# Minibinder variants against shikimate kinase

The target is shikimate kinase from Bacillaceae.

Target sequence: MKAIYLTGFMGAGKTTIGENLAKELNLPVLDTDQQIEKKLNMTIKEIFTNHGEGFFRKEETNILKELPTDDVIITTGGGIVINAENRDWMKKHGYVISLHADLDIIYERVHTDTNRPLASKKTKAELTDMYLSRESFYQDCTFLIETSNKCIEDIVNEIKTRLKYKGFGNK

Starting binder sequence: SELRRVIAQSLRNADEIYAIFLEAAPTGDPALHQKASDLFGEESDFLIAYAKTVSPDEAARVKKLIQDIFEYLAGFFGYDFYKNW

Co-folded model of the target and the binder:
């Protein structure tokens, strides 16, 4: 079975939906940012500080190509879609599912999490600007899933239905 | 001092890069977004190289500056601050 790539803005549901979909499909889930950190034994912040943005983007493309392309769910960093090479790779090797949540919902998620003080400092206007700068890139996908005001079970069932329509699991 | 001039110029450059991202945002203009990304890459590469030419105490200040600029711009580059969803 081809890989399933989850894309979308932070707080859209990539982690939660990825874990629940993996359980339903009996597939492993791998996160691109975590795999970069594991490969380099550095946090993303350390990578930017010591090696710069260009180095991180190169490693982001590299990790995407190094990860399995079969029998896996891959959750991606929110900026992976900016590079057309990454979008083309994901479309060639799997199903690209872009998750969307209303910015109000993302803002509430981000600002109620006291474990993420950097994210809680961003205003809603700043988060909106960040999302709008990338919105067209998220739309370059196999299909979009609206996650706002839906329970996780309904979202996962919608994904499974749309995947079957696209030929997932055939042969 | 030279370090103080570098810090001041880098902060101005970060504000200019932020403004270019804002200009791109309403249309999702990929050329403007790429321009801002390239300028950020050039700035970070310069500061990393500069940090290697100064004393350890000054290099620590430059690394802090890189972190501050990264945190200021990181959302536009798609660094996810929030992973719980």
């Amino acid at each position: 079975m081809k890989a399933i790539y989850l894309t979308g803005f932070m707080g859209a549901g990539k982690t939660t939906i990825g874990e629940n979909l993996a359980k339903e499909l009996n597939l492993p889930v791998l996160d691109t940012d975590q795999q970069i950190e594991k490969k380099l034994n550095m946090t993303i912040k350390e990578i930017f500080t010591n090696h710069g943005e260009g180095f991180f983007r190169k490693e982001e493309t590299n990790i995407l190509k190094e990860l399995p392309t079969d029998d896996v769910i891959i959750t991606t960093g929110g900026g992976i879609v900016i590079n057309a090479e990454n979008r083309d790779w994901m479309k060639k090797h799997g199903y690209v599912i872009s998750l969307h949540a209303d910015l109000d919902i993302i803002y509430e998620r981000v600002h109620t999490d006291t474990n993420r003080p950097l994210a809680s400092k961003k205003t809603k206007a700043e988060l909106t600007d960040m999302y709008l700068s990338r919105e067209s890139f998220y739309q370059d996908c196999t299909f979009l899933i609206e996650t706002s005001n839906k329970c996780i079970e309904d979202i996962v069932n919608e994904i499974k239905t749309r995947l079957k329509y696209k030929g997932f699991g055939n042969k | 001092s030279e370090l103080r001039r570098v810090i001041a110029q880098s902060l101005r450059n970060a504000d200019e890069i932020y403004a270019i991202f804002l200009e791109a945002a309403p249309t999702g203009d990929p050329a403007l977004h790429q321009k801002a990304s390239d300028l950020f890459g050039e700035e970070s590469d310069f500061l990393i190289a500069y940090a290697k030419t100064v004393s350890p105490d000054e290099a620590a200040r430059v690394k802090k500056l890189i972190q501050d600029i990264f945190e200021y711009l990181a959302g536009f580059f798609g660094y996810d601050f929030y992973k719980n969803w």

All structures here are predicted, and the binding outcomes are computed from their interfaces rather than measured.

## p.Asp45Gln

The predicted effect of p.Asp45Gln on affinity is beneficial. On binder helix 2, Asp45 only grazes target His51, whereas Gln45 hydrogen-bonds to the backbone of target Thr49 and Asn50. The longer side chain probably helps because its amide can donate hydrogen bonds, which a carboxylate cannot. Binder Tyr18 also picks up target Lys122 and Glu126. This variant becomes the running best.

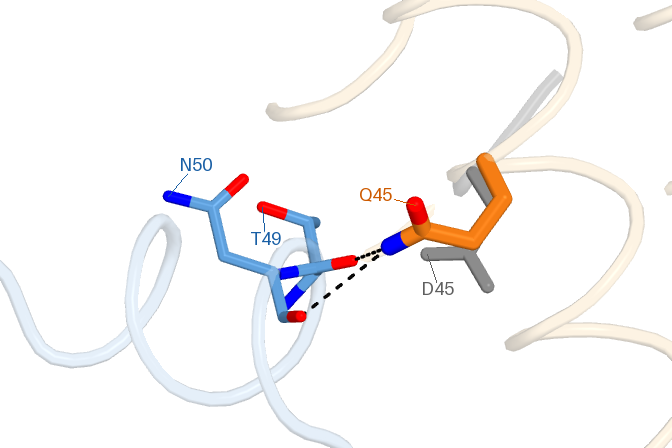
p.Asp45Gln near target Thr49 and Asn50, with the old binder overlaid on the new pose (old side chain gray, new one orange, target residues blue). The close-ups each come from a single predicted structure, whose polar contacts are dashed; only those that persist from model to model count as bonds in the text.

## p.Tyr72Glu + p.Tyr82Glu

The binder receives p.Tyr72Glu + p.Tyr82Glu, and predicted binding declines steeply. In the running best, Tyr72 on helix 3 lies against target Leu118 and Lys121, while Tyr82 in the binder's tail meets target Gly11, Arg109 and Val110. The variant cannot be placed reliably, so its contacts are unknown. Trading aromatic surface for charge is a likely cause, though neither swap can be singled out. Both are dropped.

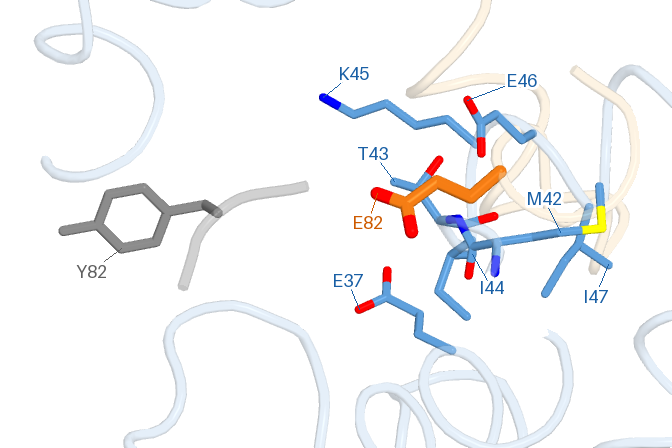
p.Tyr82Glu overlaid on the earlier pose, with target Glu37 and Met42 through Ile47 drawn.

## p.Glu71Trp

For the p.Glu71Trp variant, computed affinity declines. Glu71 on binder helix 3 forms salt bridges with target Lys45 and Arg116. Tryptophan still leans on Arg116 but offers no charge to either residue, which suggests that this basic patch needs an acid more than it needs bulk. Glu71 stays.

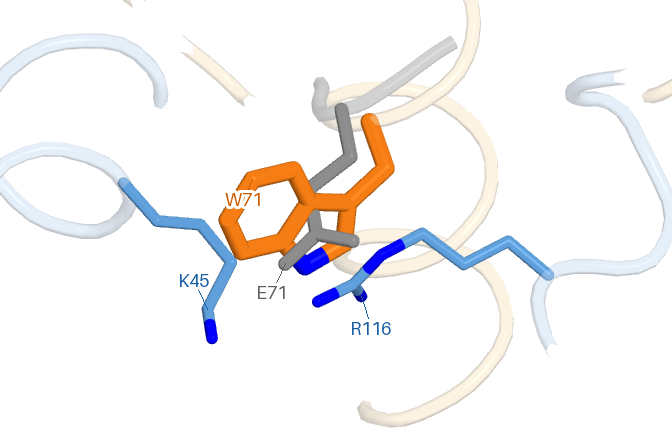
p.Glu71Trp with target Lys45 and Arg116.

## p.Gln45His

The p.Gln45His variant is predicted to engage the target less strongly than the running best does. Histidine keeps the hydrogen bond to the backbone of target Thr49 but loses the one to Asn50. Binder Phe40 and Ile66 also lose touch with target Phe48 and Thr49, respectively. A rigid ring may fit this edge less easily than a flexible amide, and Gln45 is retained.

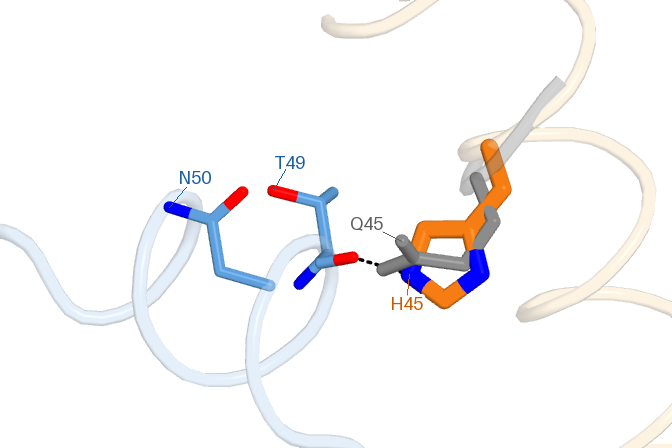
p.Gln45His with target Thr49 and Asn50.

## p.Tyr72Glu + p.Leu73Arg

Relative to the running best, p.Tyr72Glu + p.Leu73Arg is predicted to strongly disfavor complex formation. The swaps remove the helix 3 ring that rests on target Leu118 and Lys121, along with a leucine that skims target Lys122. No dependable model of the complex emerges. Both variants carrying Glu72 fare this way, which casts suspicion on that swap, although it is not tested alone. The pair is discarded.

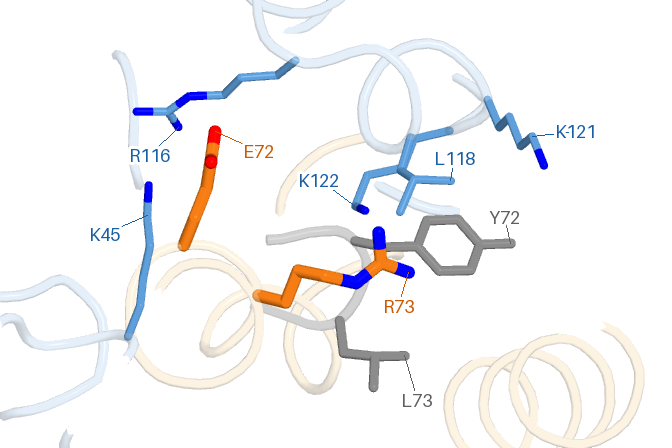
p.Tyr72Glu + p.Leu73Arg overlaid on the earlier pose, with target Lys45, Arg116, Leu118, Lys121 and Lys122.

## p.Gln67Asp

Against this target, p.Gln67Asp is computed to be highly favorable. Both the old and new side chains on helix 3 touch target Lys45, and no new salt bridge appears, so the contacts do not explain the size of the gain. General attraction between the added negative charge and the lysine is one possibility. Asp67 joins the running best.

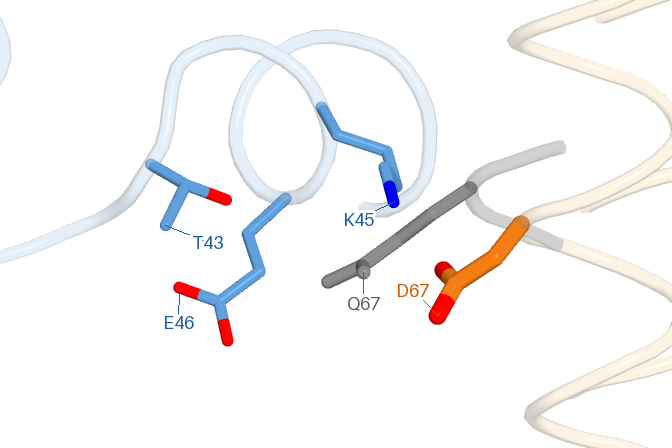
p.Gln67Asp with target Thr43, Lys45 and Glu46.

## p.Phe70Ile + p.Glu71Asn

The expected effect of p.Phe70Ile + p.Glu71Asn on affinity is severely detrimental. On helix 3, Ile70 keeps phenylalanine's contacts with target Lys45 and Phe48 and adds Thr49. Asn71 reduces the salt bridge with target Lys45 to a hydrogen bond. The lost charge echoes the tryptophan swap at the same position, but the missing aromatic ring beside target Phe48 may also matter. Neither swap is kept.

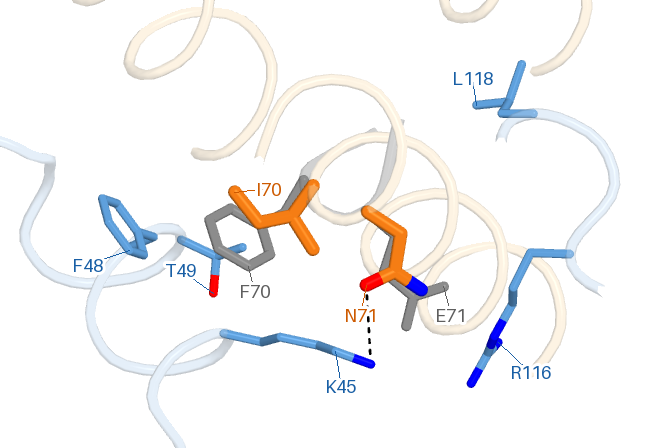
p.Phe70Ile + p.Glu71Asn with target Lys45, Phe48, Thr49, Arg116 and Leu118.

## p.Pro26Arg

The swap p.Pro26Arg is made, and the modelled outcome for binding is an improvement. Pro26 on binder helix 1 hardly reaches target Asp129, whereas arginine lies against it and forms a salt bridge. Along the same helix, Leu11 gains contact with target Leu118, and Asp15 pairs with target Lys121. The long, basic side chain seems to help seat this helix. Arg26 is carried forward.

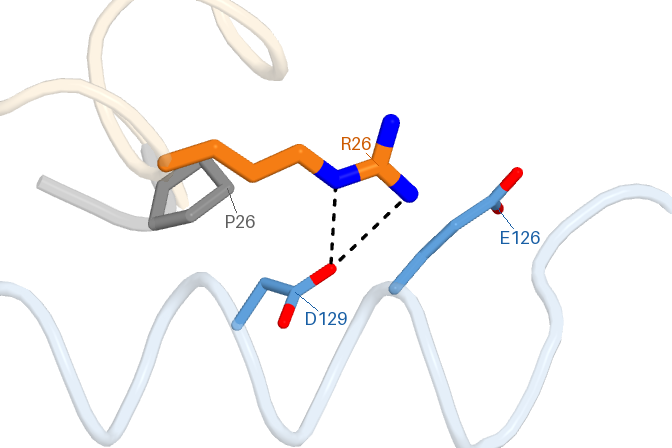
p.Pro26Arg with target Glu126 and Asp129.

## p.Asp15Leu + p.Ile66Tyr

For the p.Asp15Leu + p.Ile66Tyr variant, predicted affinity falls sharply. Leu15 gives up the salt bridge to target Lys121 and finds no lasting partner, and binder Leu11 leaves target Leu118. On helix 3, Tyr66 keeps isoleucine's contact with target Thr49, adds a hydrogen bond to it and reaches Lys45. The helix 1 losses may outweigh these additions, or the larger ring may fit poorly. The running best is unchanged.

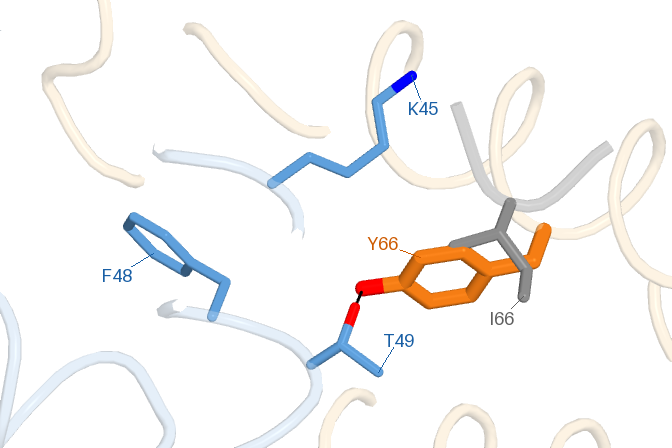
p.Ile66Tyr with target Lys45, Phe48 and Thr49.

## p.Leu22Val + p.Phe40Met

The p.Leu22Val + p.Phe40Met variant is expected to engage the target far less strongly than the running best does. Val22 on helix 1 still meets target Glu126, as leucine does. On helix 2, Phe40 sits against target Phe48 and Thr49, while methionine holds no stable contact. That makes position 40 the likelier cause, though the trial does not separate the swaps. Both are set aside.

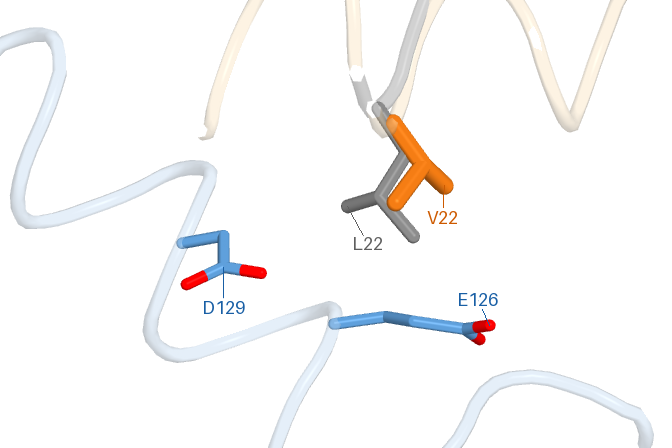
p.Leu22Val with target Glu126 and Asp129.

## p.Tyr18Arg + p.Ala25Gln

Compared with the running best, p.Tyr18Arg + p.Ala25Gln heavily disfavors the complex in the prediction. Binder Tyr18 lies across target Lys122 and Glu126 and hydrogen-bonds to the latter, whereas arginine offers only a salt bridge to Glu126. Gln25 makes fuller contact with target Ser133 than alanine does, yet binder Leu11, Asp15 and Leu22 all lose their partners. A new charge pair apparently cannot make up for a loosened helix 1. The swaps are not adopted.

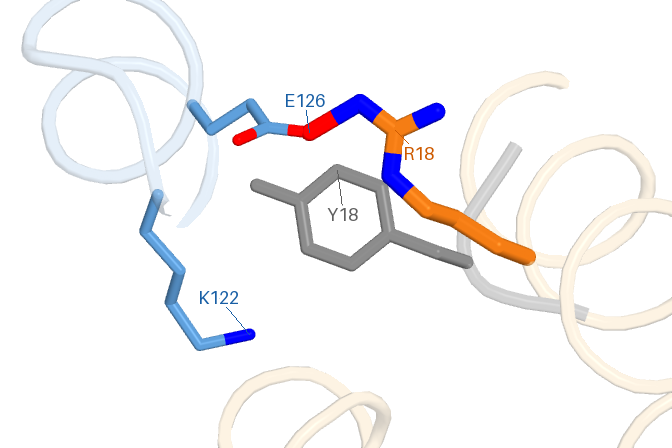
p.Tyr18Arg with target Lys122 and Glu126.

## p.Ala25Gly

For binding to this target, p.Ala25Gly is predicted to be unfavorable. Binder Ala25 only brushes target Asp129 and Ser133, and glycine remains faintly in touch with Ser133, so the local contacts explain little. Glycine's flexibility may make helix 1 less stable. Farther away, binder Lys83 loses its salt bridge to target Asp31. Ala25 remains.

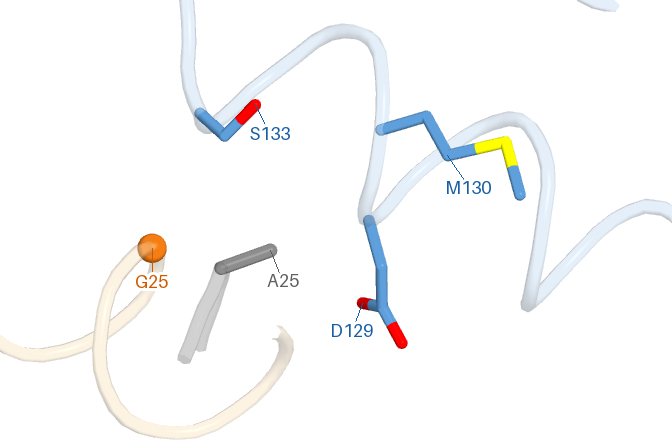
p.Ala25Gly with target Asp129, Met130 and Ser133.

## p.Ser44Asp + p.Phe77Ile

The computed effect of p.Ser44Asp + p.Phe77Ile on affinity is detrimental. Both positions keep their partners: residue 44 on helix 2 touches target Thr49, and residue 77 on helix 3 meets target Phe48 and Glu53 while its backbone bonds to Arg57. However, binder Phe40 comes away from target Phe48 and Thr49. Either swap could be disturbing the fit around that patch, and neither is carried forward.

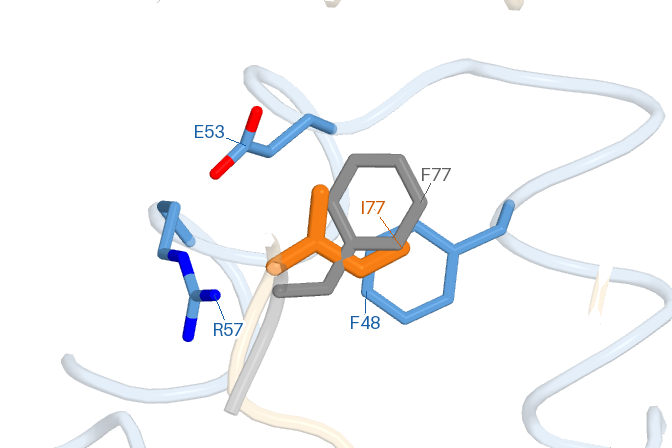
p.Phe77Ile with target Phe48, Glu53 and Arg57.

## p.His33Lys

With p.His33Lys made on the binder, the outcome is a large decline in predicted binding. His33 on helix 2 rests against target Glu53 and hydrogen-bonds to it. Lysine replaces this with a salt bridge, but binder Leu11 loses target Leu118, and binder Asp15 and Tyr72 lose target Lys121. The longer side chain may shift the binder at the expense of those contacts. His33 is kept.

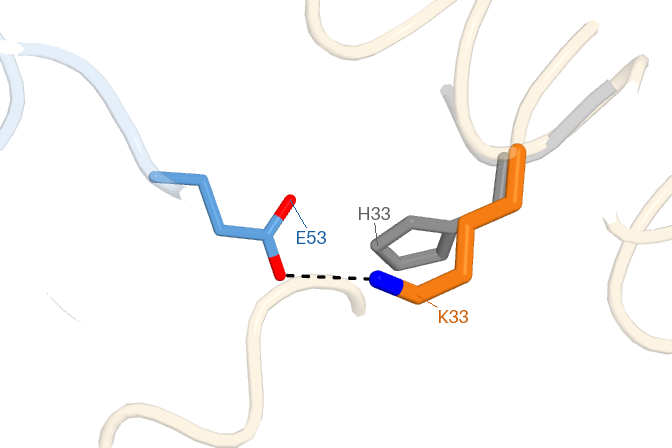
p.His33Lys with target Glu53.

## p.Asp80Asn

For the p.Asp80Asn variant, modelled affinity holds about steady. In the binder's tail, Asp80 touches target Met10, hydrogen-bonds to the backbone of Gly11 and forms a salt bridge with Lys14. Asparagine keeps only the Met10 contact. The lost polar interactions may bring little net benefit once the cost of stripping water from the charges is paid. The running best keeps Asp80.

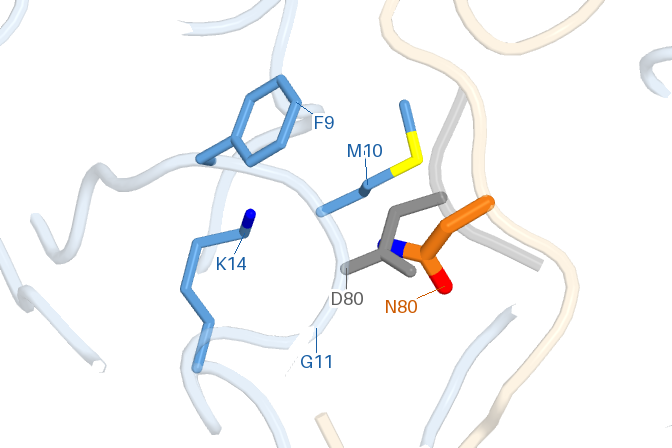
p.Asp80Asn with target Phe9, Met10, Gly11 and Lys14.

## p.Glu71Asp + p.Trp85Gln

The p.Glu71Asp + p.Trp85Gln variant is predicted to engage the target more strongly than the running best does. Though shorter than glutamate, Asp71 preserves the salt bridges to target Lys45 and Arg116. At the binder's tip, Trp85 lies against target Gly13 and Arg109, whereas glutamine only skirts Thr16 and Arg109. Binder Tyr82 now meets target Arg109 and hydrogen-bonds to its backbone, while binder Asp67 loses contact with target Lys45. Either swap could account for the gain, and both are kept.

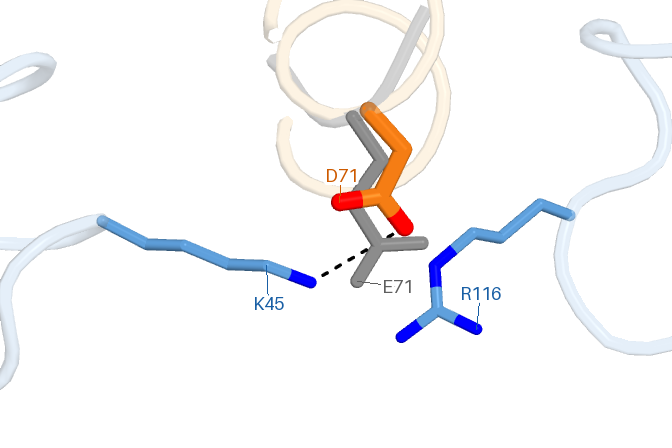
p.Glu71Asp with target Lys45 and Arg116.

## p.Pro26Arg + p.Asp45Gln + p.Gln67Asp + p.Glu71Asp + p.Trp85Gln

These swaps together give the best design of the series. Its predicted binding is far better than that of the start, and its interface is modelled with confidence.

Final binder sequence: SELRRVIAQSLRNADEIYAIFLEAARTGDPALHQKASDLFGEESQFLIAYAKTVSPDEAARVKKLIDDIFDYLAGFFGYDFYKNQ

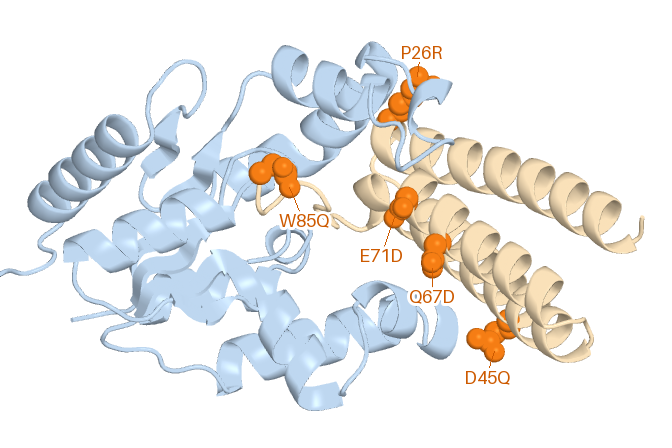
The whole final complex, with the target pale blue, the binder pale orange and side chains that differ from the start as orange spheres.

## What this target wants from a binder

The predictions favor charges matched to the local target surface. Acids suit binder positions 67 and 71, near target Lys45 and, for 71, Arg116. Arginine at 26 suits target Asp129, and Asp15 probably helps opposite target Lys121. Salt bridges alone are a poor guide, however: histidine does much better than lysine at 33, and position 80 tolerates a neutral amide. At 45, glutamine is preferred to aspartate or histidine for reaching the target backbone.

Aromatic side chains appear to carry much of the remaining interface, with binder Phe40, Phe70 and Phe77 around target Phe48, Tyr72 on target Leu118 and Lys121, and Tyr18 on target Lys122 and Glu126. This evidence comes from paired swaps, so each ring's share is uncertain. The terminal Trp85 appears dispensable, at least alongside Asp71.

The predictions argue against replacing the rings at 18, 40, 70, 72 and 77, removing the charge at 71, placing glycine at 25, or gaining a local contact while helix 1 loses its hold on target Leu118 and Lys121.